# Side-chain replacements in a minibinder against a DNA starvation/stationary phase protection protein

This site on an alphaproteobacterial DNA starvation/stationary phase protection protein mixes exposed hydrophobic side chains with charged and polar groups. A binder must cover the former without stranding the latter, here using two helices in a 63-residue chain. All structures and binding outcomes below come from computation, not measurement.

Target sequence: MSVTKMVEPRDVDLPAKDRRALAKKVGQILQSTYELLLASQLVHWNVKGELFLPVHQLTEQHYESLFATLDILAERMRALGAEVPSEGATKSFSVSSRLDGSTMVKMVDQLIAMHEEAAKGARDVRIFSDEAEDPVTNDMLMDCLKFHEKAIWMLRAIVSK

Starting binder: MSEEFRAFLRQSRAQHRFLQRAYQALDDGDDDDDGLGLTLEQIQAIEALFLQETAAFLRRMMQ

Modelled complex:
Amino acid sequence: MSVTKMVEPRDVDLPAKDRRALAKKVGQILQSTYELLLASQLVHWNVKGELFLPVHQLTEQHYESLFATLDILAERMRALGAEVPSEGATKSFSVSSRLDGSTMVKMVDQLIAMHEEAAKGARDVRIFSDEAEDPVTNDMLMDCLKFHEKAIWMLRAIVSK
Amino acid sequence: MSEEFRAFLRQSRAQHRFLQRAYQALDDGDDDDDGLGLTLEQIQAIEALFLQETAAFLRRMMQ
Repeated sequence: MSVTKMVEPRDVDLPAKDRRALAKKVGQILQSTYELLLASQLVHWNVKGELFLPVHQLTEQHYESLFATLDILAERMRALGAEVPSEGATKSFSVSSRLDGSTMVKMVDQLIAMHEEAAKGARDVRIFSDEAEDPVTNDMLMDCLKFHEKAIWMLRAIVSK
Repeated sequence: MSEEFRAFLRQSRAQHRFLQRAYQALDDGDDDDDGLGLTLEQIQAIEALFLQETAAFLRRMMQ
């Protein structure tokens, strides 16, 4: 005697067209978040040099935060009525081609560029969510933007003279 | 706030130089001087303390 899964709460009262567009855009942020998680792990494992300790620890705390963000974004996609693509997590992407492992500065500069790209994406989706009157997605993307901007600030300080 | 973070980075550089010198002195094992005052176990304990302090500071900065 089993009970089927409880009906998920209805979280979003928006037209279906808007929910579909929002879910697609949130999915793009989920993908960039996953890419940045992997890049942060690669730097965490490979960094060497004078600022090893701070870079090693900072990138660990960054990928832990990014991992938590993946769950939040995935749950939002489901609340908007979309399935999270199971195949997207298996696609190879060229994190190593974006990370030059020759020096700590180059690794960190590449992370900064990836955070800047992700921040741009979060700004664009936040604007769309505001236009679509979805304050929950707007707030989630604001949190992503704040995270990326702080990450950029700290990473730049590490590599500046 | 960048002054506090920059001071932290200066401290991190000094910690790195200290560890480099301490490990080198163990490897050389000669003459008099400060290298004779630290064992491998002591250097490793200091390194662990630096790691803990670094992690705590960065966790606070990220909150």

Each mutant is compared with the reference, the best design so far. Residues belong to the binder unless labelled as the target's. Replacements come in pairs, so explanations are inferences.

## 1. L9F and M61Q

L9, in the first helix, rests against target P54, A157 and I158. M61, in the second, covers target W153 and hydrogen-bonds through backbone to target K150. I'd call this pair a predicted loss for binding. No reliable pose emerges; crowding by phenylalanine or poorer hydrophobic cover by glutamine could be responsible.

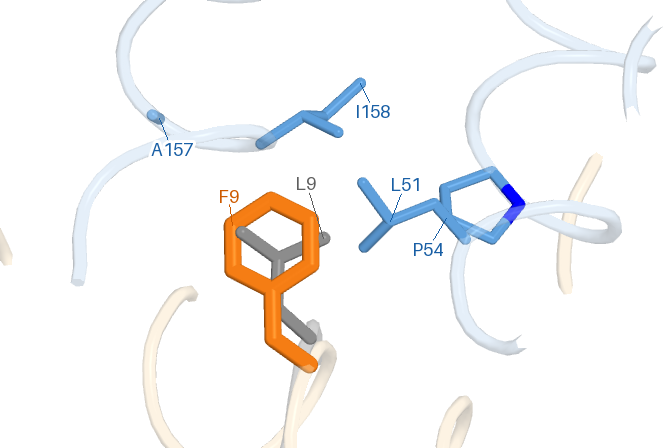
L9F near target P54, A157 and I158, with the old side chain gray, the new one orange and target residues blue. Only one of the repeated predictions is pictured each time, with dashes for its possible hydrogen bonds; only those that persist from model to model count as bonds in the text.

## 2. F5I and R13H

F5 lies across target W153, M154, A157 and I158, while R13 touches target L51 and forms a salt bridge with target E50. The sequence containing both replacements is predicted to bind far more loosely. Its placement is uncertain. Isoleucine branches near the backbone and histidine lacks arginine's reach and dependable charge, so either may fit poorly.

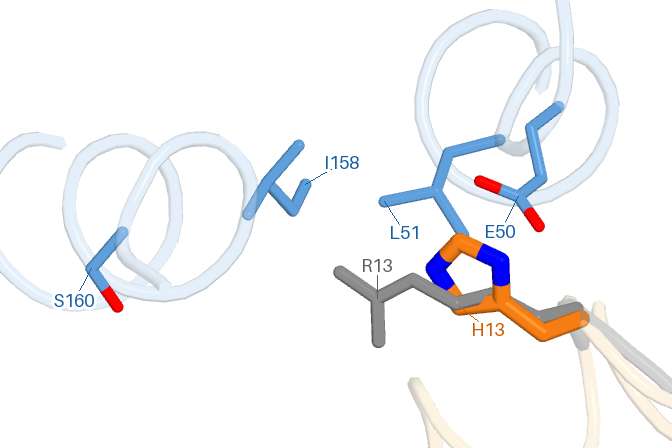
R13H, overlaid on the earlier design's pose, near target E50 and L51.

## 3. L9V and R59K

L9 meets target P54, A157 and I158, and R59 makes a backbone hydrogen bond to target Q61. Here predicted binding improves, and the mutant becomes the reference. V9 touches only target I158 and K59 keeps the bond, while Q15 reaches target L53 and M61 reaches target M154. A smaller residue 9 may let the helices settle better.

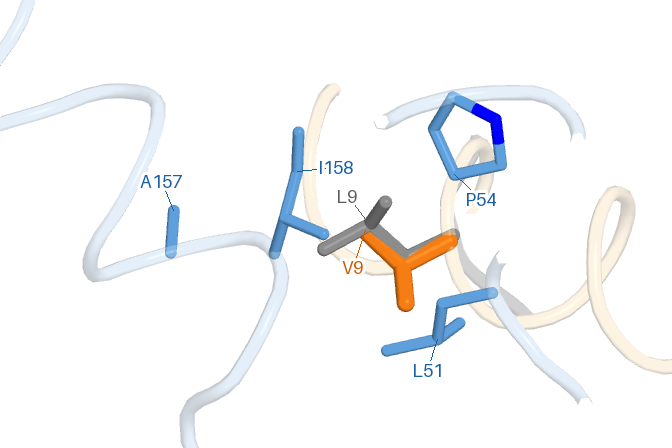
L9V near target P54, A157 and I158.

## 4. F8A and L58I

F8 and L58 both contact target P54, and L58 also meets target Q57 and L58. With these replacements applied, expected binding is greatly reduced. The model finds no convincing arrangement, perhaps because losing a ring and moving a branch disrupts the packing around the proline.

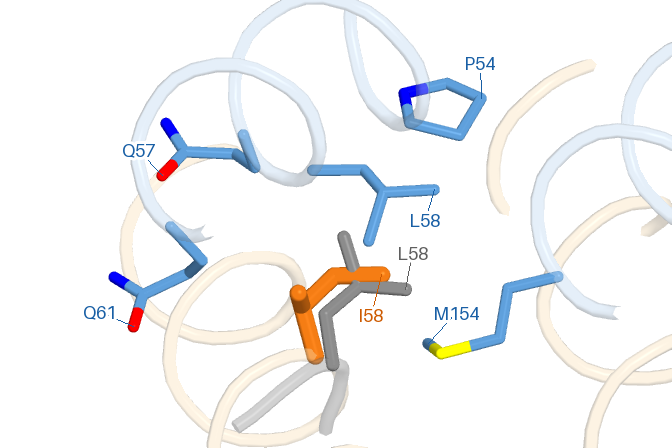
L58I near target P54, Q57 and L58.

## 5. F5M and S12T

F5 covers the hydrophobic patch around target W153, and S12 sits against target P54. The pair probably makes a better binder, by prediction, and is carried forward. M5 keeps all of phenylalanine's partners, and T12 adds target L53 as Q15 loses it. Methionine's flexibility or threonine's extra methyl may improve the fit.

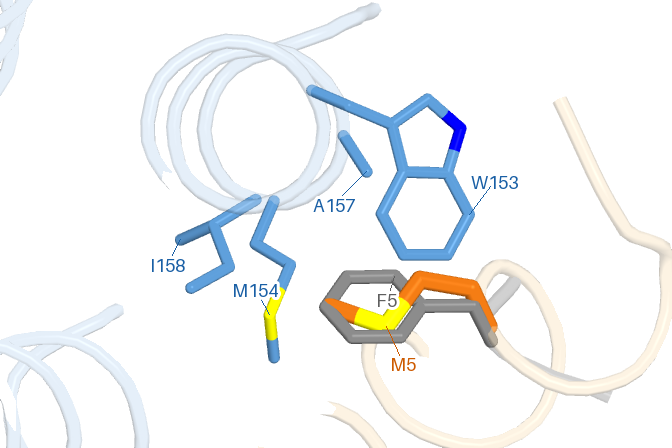
F5M near target W153, M154, A157 and I158.

## 6. L51Y and K59R

In the second helix, L51 touches target L53 and Q57, and K59 bonds to target Q61. I'd call the pair a setback for predicted binding. R59 retains the bond, but Y51 trades target Q57 for target F52, and M5 and T12 lose target M154 and L53, respectively. The larger ring may shift the binder.

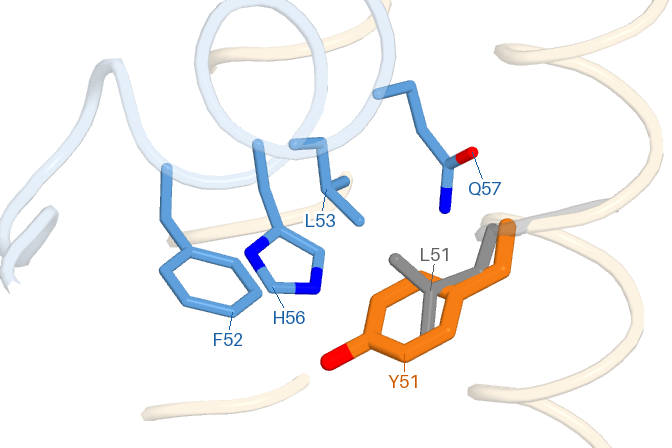
L51Y near target F52, L53 and Q57.

## 7. R13W and K59S

R13 pairs with target E50 and touches target L51; K59 bonds to target Q61. This sequence is modelled to bind far more loosely, with no dependable pose. Two positive charges disappear, and bulky tryptophan may be a poor substitute for arginine beside the glutamate.

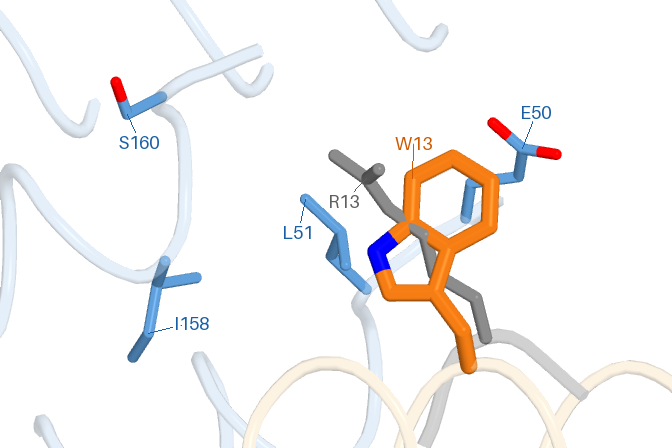
R13W near target E50 and L51.

## 8. M1A and H16S

The terminal M1 touches target A157. H16 lies against the target's G49–E50 loop, hydrogen-bonding to the G49 backbone. For this pair, computed binding improves greatly, giving a new reference.

A1 only grazes the target, while S16 bonds to the backbone of target E50 and L53. R13 loses its salt bridge but gains a bond to the target S160 backbone. R17 now packs against target E50 and L19 against target L53, although M5 and T12 each lose a contact. The small hydroxyl side chain plausibly lets the helix approach the target backbone more closely.

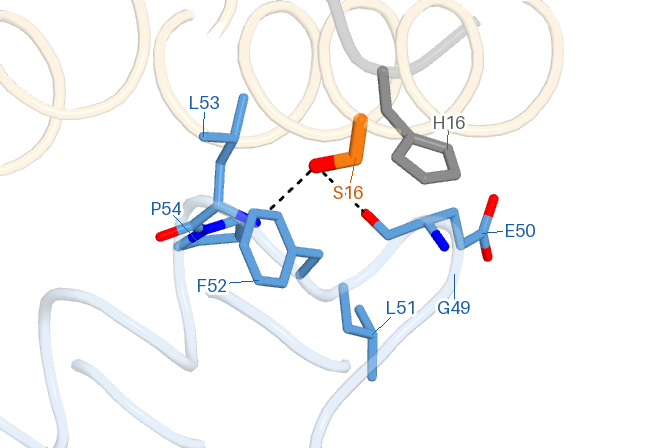
H16S near target G49, E50 and L53.

## 9. A1Y and S16H

A1 skims target W153 and A157, and S16 bonds to the backbone of target E50 and L53. With both replaced, predicted binding is reduced. Y1 lies against target W153, R156 and A157, but H16 returns to target G49, and R13 loses its bonds to the backbone of target I158 and S160. This supports a role for serine, without isolating it.

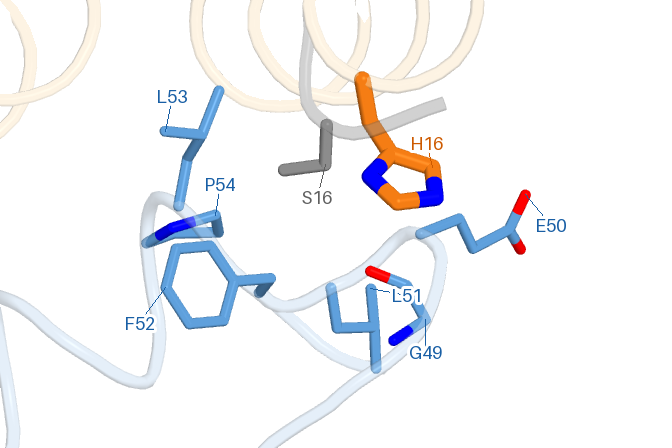
S16H near target G49, E50 and L53.

## 10. T12N and M61L

T12 contacts target P54, while M61 spans target W153 and M154. The computed verdict is a probably weaker binder. N12 adds target L53, but L61 loses target W153, and F8 and T54 lose target P54 and L53, respectively. Leucine may lack the reach needed to cover the indole.

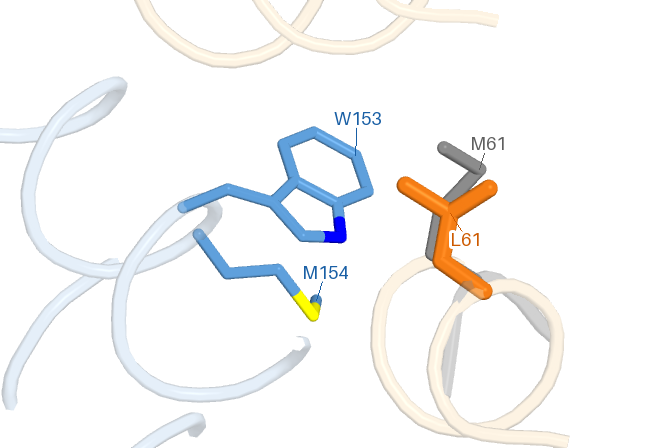
M61L near target W153 and M154.

## 11. S16N and Q63H

S16 bonds to the target backbone at E50 and L53, whereas the terminal Q63 brushes target K150. I'd call this a large predicted loss. N16 bonds only to target E50, H63 finds no lasting partner, and R17 and L19 lose packing. Asparagine may be too large for serine's niche.

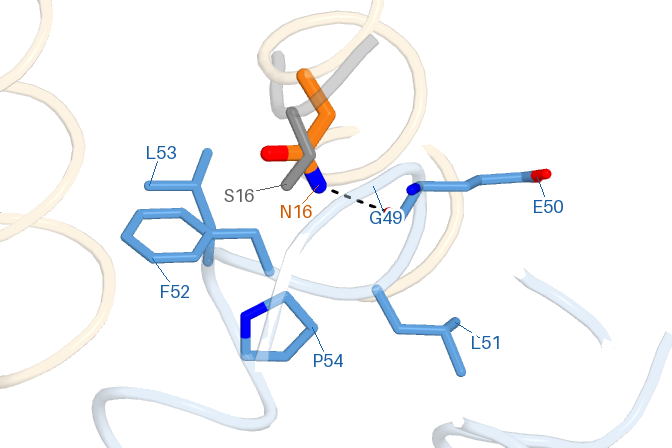
S16N near target E50 and L53.

## 12. T54I and K59Y

T54 rests on target L53 and Q57, and K59 bonds to target Q61. The mutant is expected to bind much more loosely. Both new residues keep those partners, but L51 loses target F52 and its backbone bond to target Q57, and R17 loses packing on target E50. Added bulk may displace the second helix.

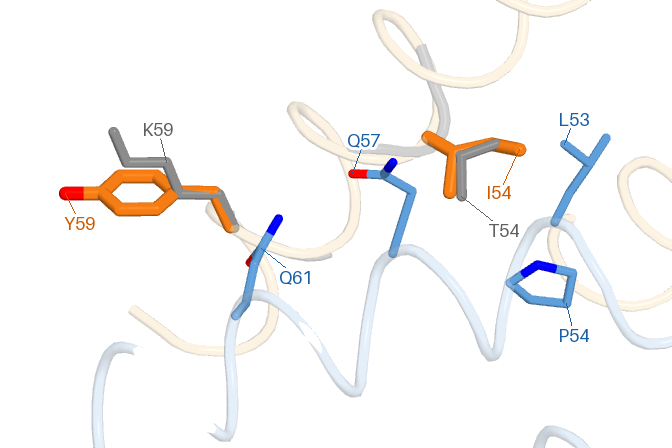
T54I and K59Y near target L53, Q57 and Q61.

## 13. Q15R and L51Y

Q15 scarcely reaches target L53. L51 now contacts target F52, L53 and Q57, with a backbone bond to the last. Modelled binding suffers severely. R15 remains peripheral, while Y51 again gives up target Q57. Both mutants carrying this tyrosine fare poorly, suggesting that leucine fits better.

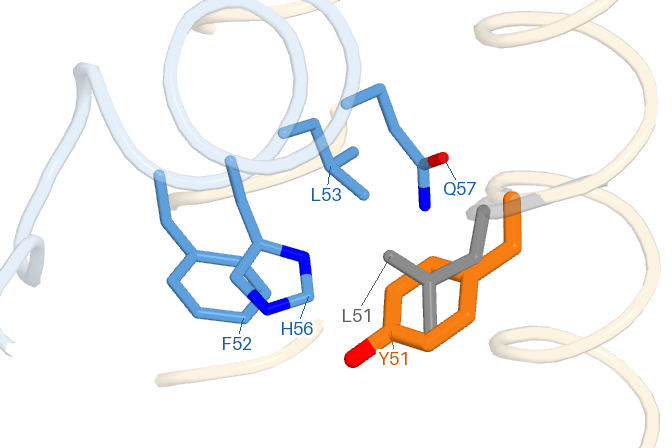
L51Y near target F52, L53 and Q57.

## 14. F8Y and R17Q

F8 touches target P54, and R17 forms a salt bridge with target E50. With these replacements, binding is predicted to weaken. Y8 has no stable target contact, and Q17 substitutes a neutral hydrogen bond for the ion pair. Tyrosine's hydroxyl may be unwelcome near the proline.

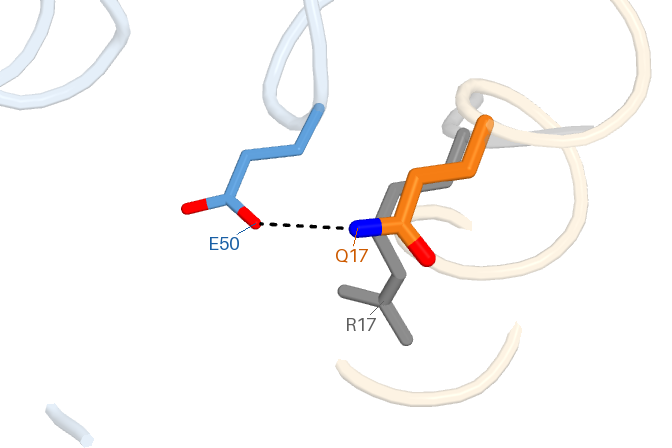
R17Q near target E50.

## 15. M5L and R17L

M5 covers target W153, M154 and A157, and R17 pairs with target E50. The prediction is a probably neutral change, so the reference stays. L5 loses target M154, F8 loses target P54, and L17 merely packs on target E50. R13 resumes its salt bridge, which may compensate for the missing charge.

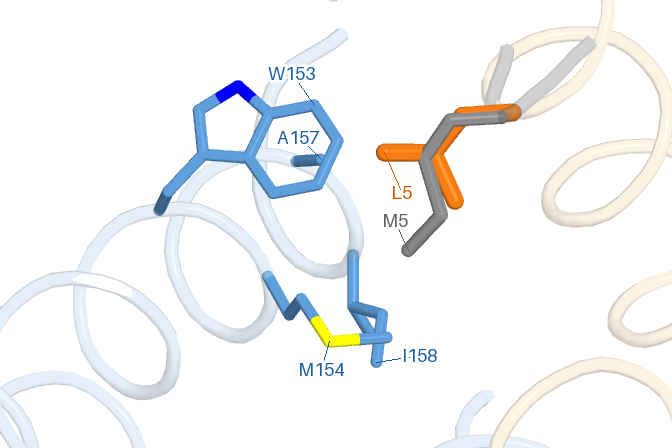
M5L near target W153, M154 and A157.

## 16. A1V and F8Y

A1 lightly touches target W153 and A157, and F8 meets target P54. I'd call the pair a major loss for computed binding. V1 makes fuller contact with both partners, but Y8 again disengages, and R13 loses packing on target E50. The recurrence casts suspicion on the tyrosine.

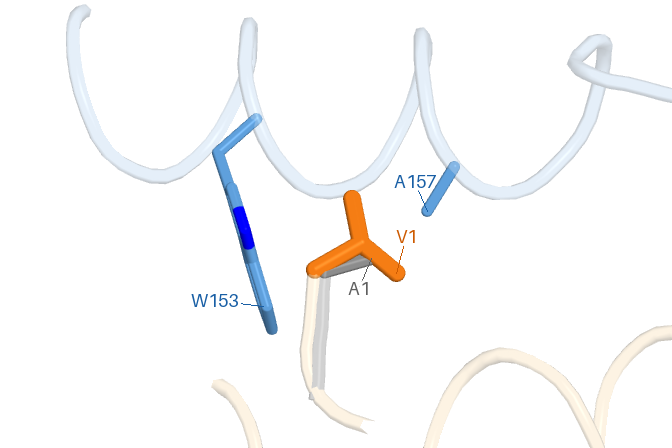
A1V near target W153 and A157.

## 17. T12S and Q63L

T12 sits against target P54, and Q63 grazes target K150. This sequence is predicted to bind about as tightly as the reference, which is retained. Both new residues keep those contacts. Threonine's methyl therefore seems dispensable here, hinting that F5M mattered more in mutant 5.

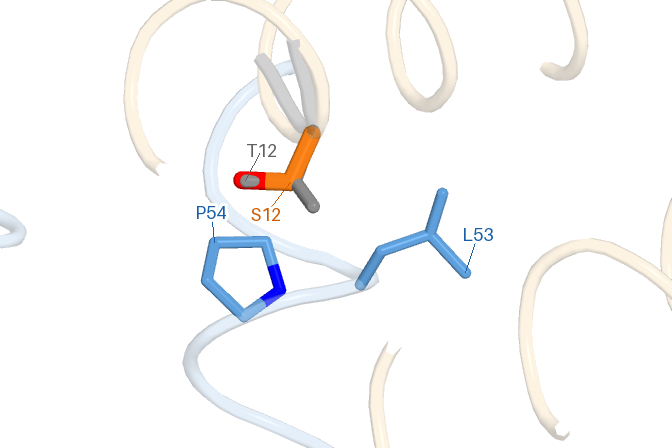
T12S near target L53 and P54.

## 18. F50R and K59R

F50, in the second helix, contacts target L53, and K59 bonds to target Q61. Predicted binding suffers greatly. R50 still meets target L53, but R59 hardly reaches target Q61. R13 and S16 lose their bonds to the backbone of target I158, S160 and L53, although R13 regains its salt bridge. A charge beside the exposed leucine may unsettle the whole interface.

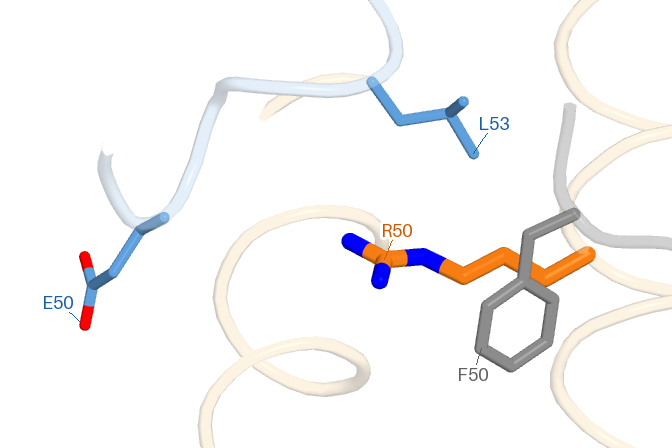
F50R near target E50 and L53.

## The final design and what the target favors

The best design is mutant 8, carrying M1A, F5M, L9V, S12T, H16S and R59K. It is predicted to bind far better than the start, with a confidently modelled interface.

Final binder: ASEEMRAFVRQTRAQSRFLQRAYQALDDGDDDDDGLGLTLEQIQAIEALFLQETAAFLKRMMQ

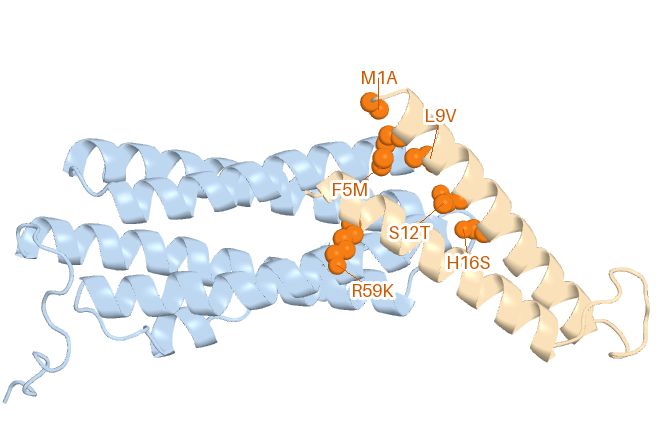
The final complex, with the target pale blue, the binder pale orange and side chains that differ from the start as orange spheres.

The predictions favor flexible hydrophobic cover for target W153 and M154, supplied by M5, M61 and M62, with leucine apparently tolerated at position 5. Around target L53, P54 and Q57, they favor F8, L19, F50, L51, T54 and L58, with threonine or serine at 12. Compact V9 suits target I158.

Among polar positions, they favor serine at 16 and arginine at 13, both bonding to target backbone, and retain lysine at 59. Target E50 has an arginine partner, R17, although R13 can apparently take over.

The predictions discourage tyrosine at 8 or 51, larger residues at 1 or 16, and charge at 50, though each was tested alongside another replacement. Overall, they favor close fit and backbone hydrogen bonds over added bulk.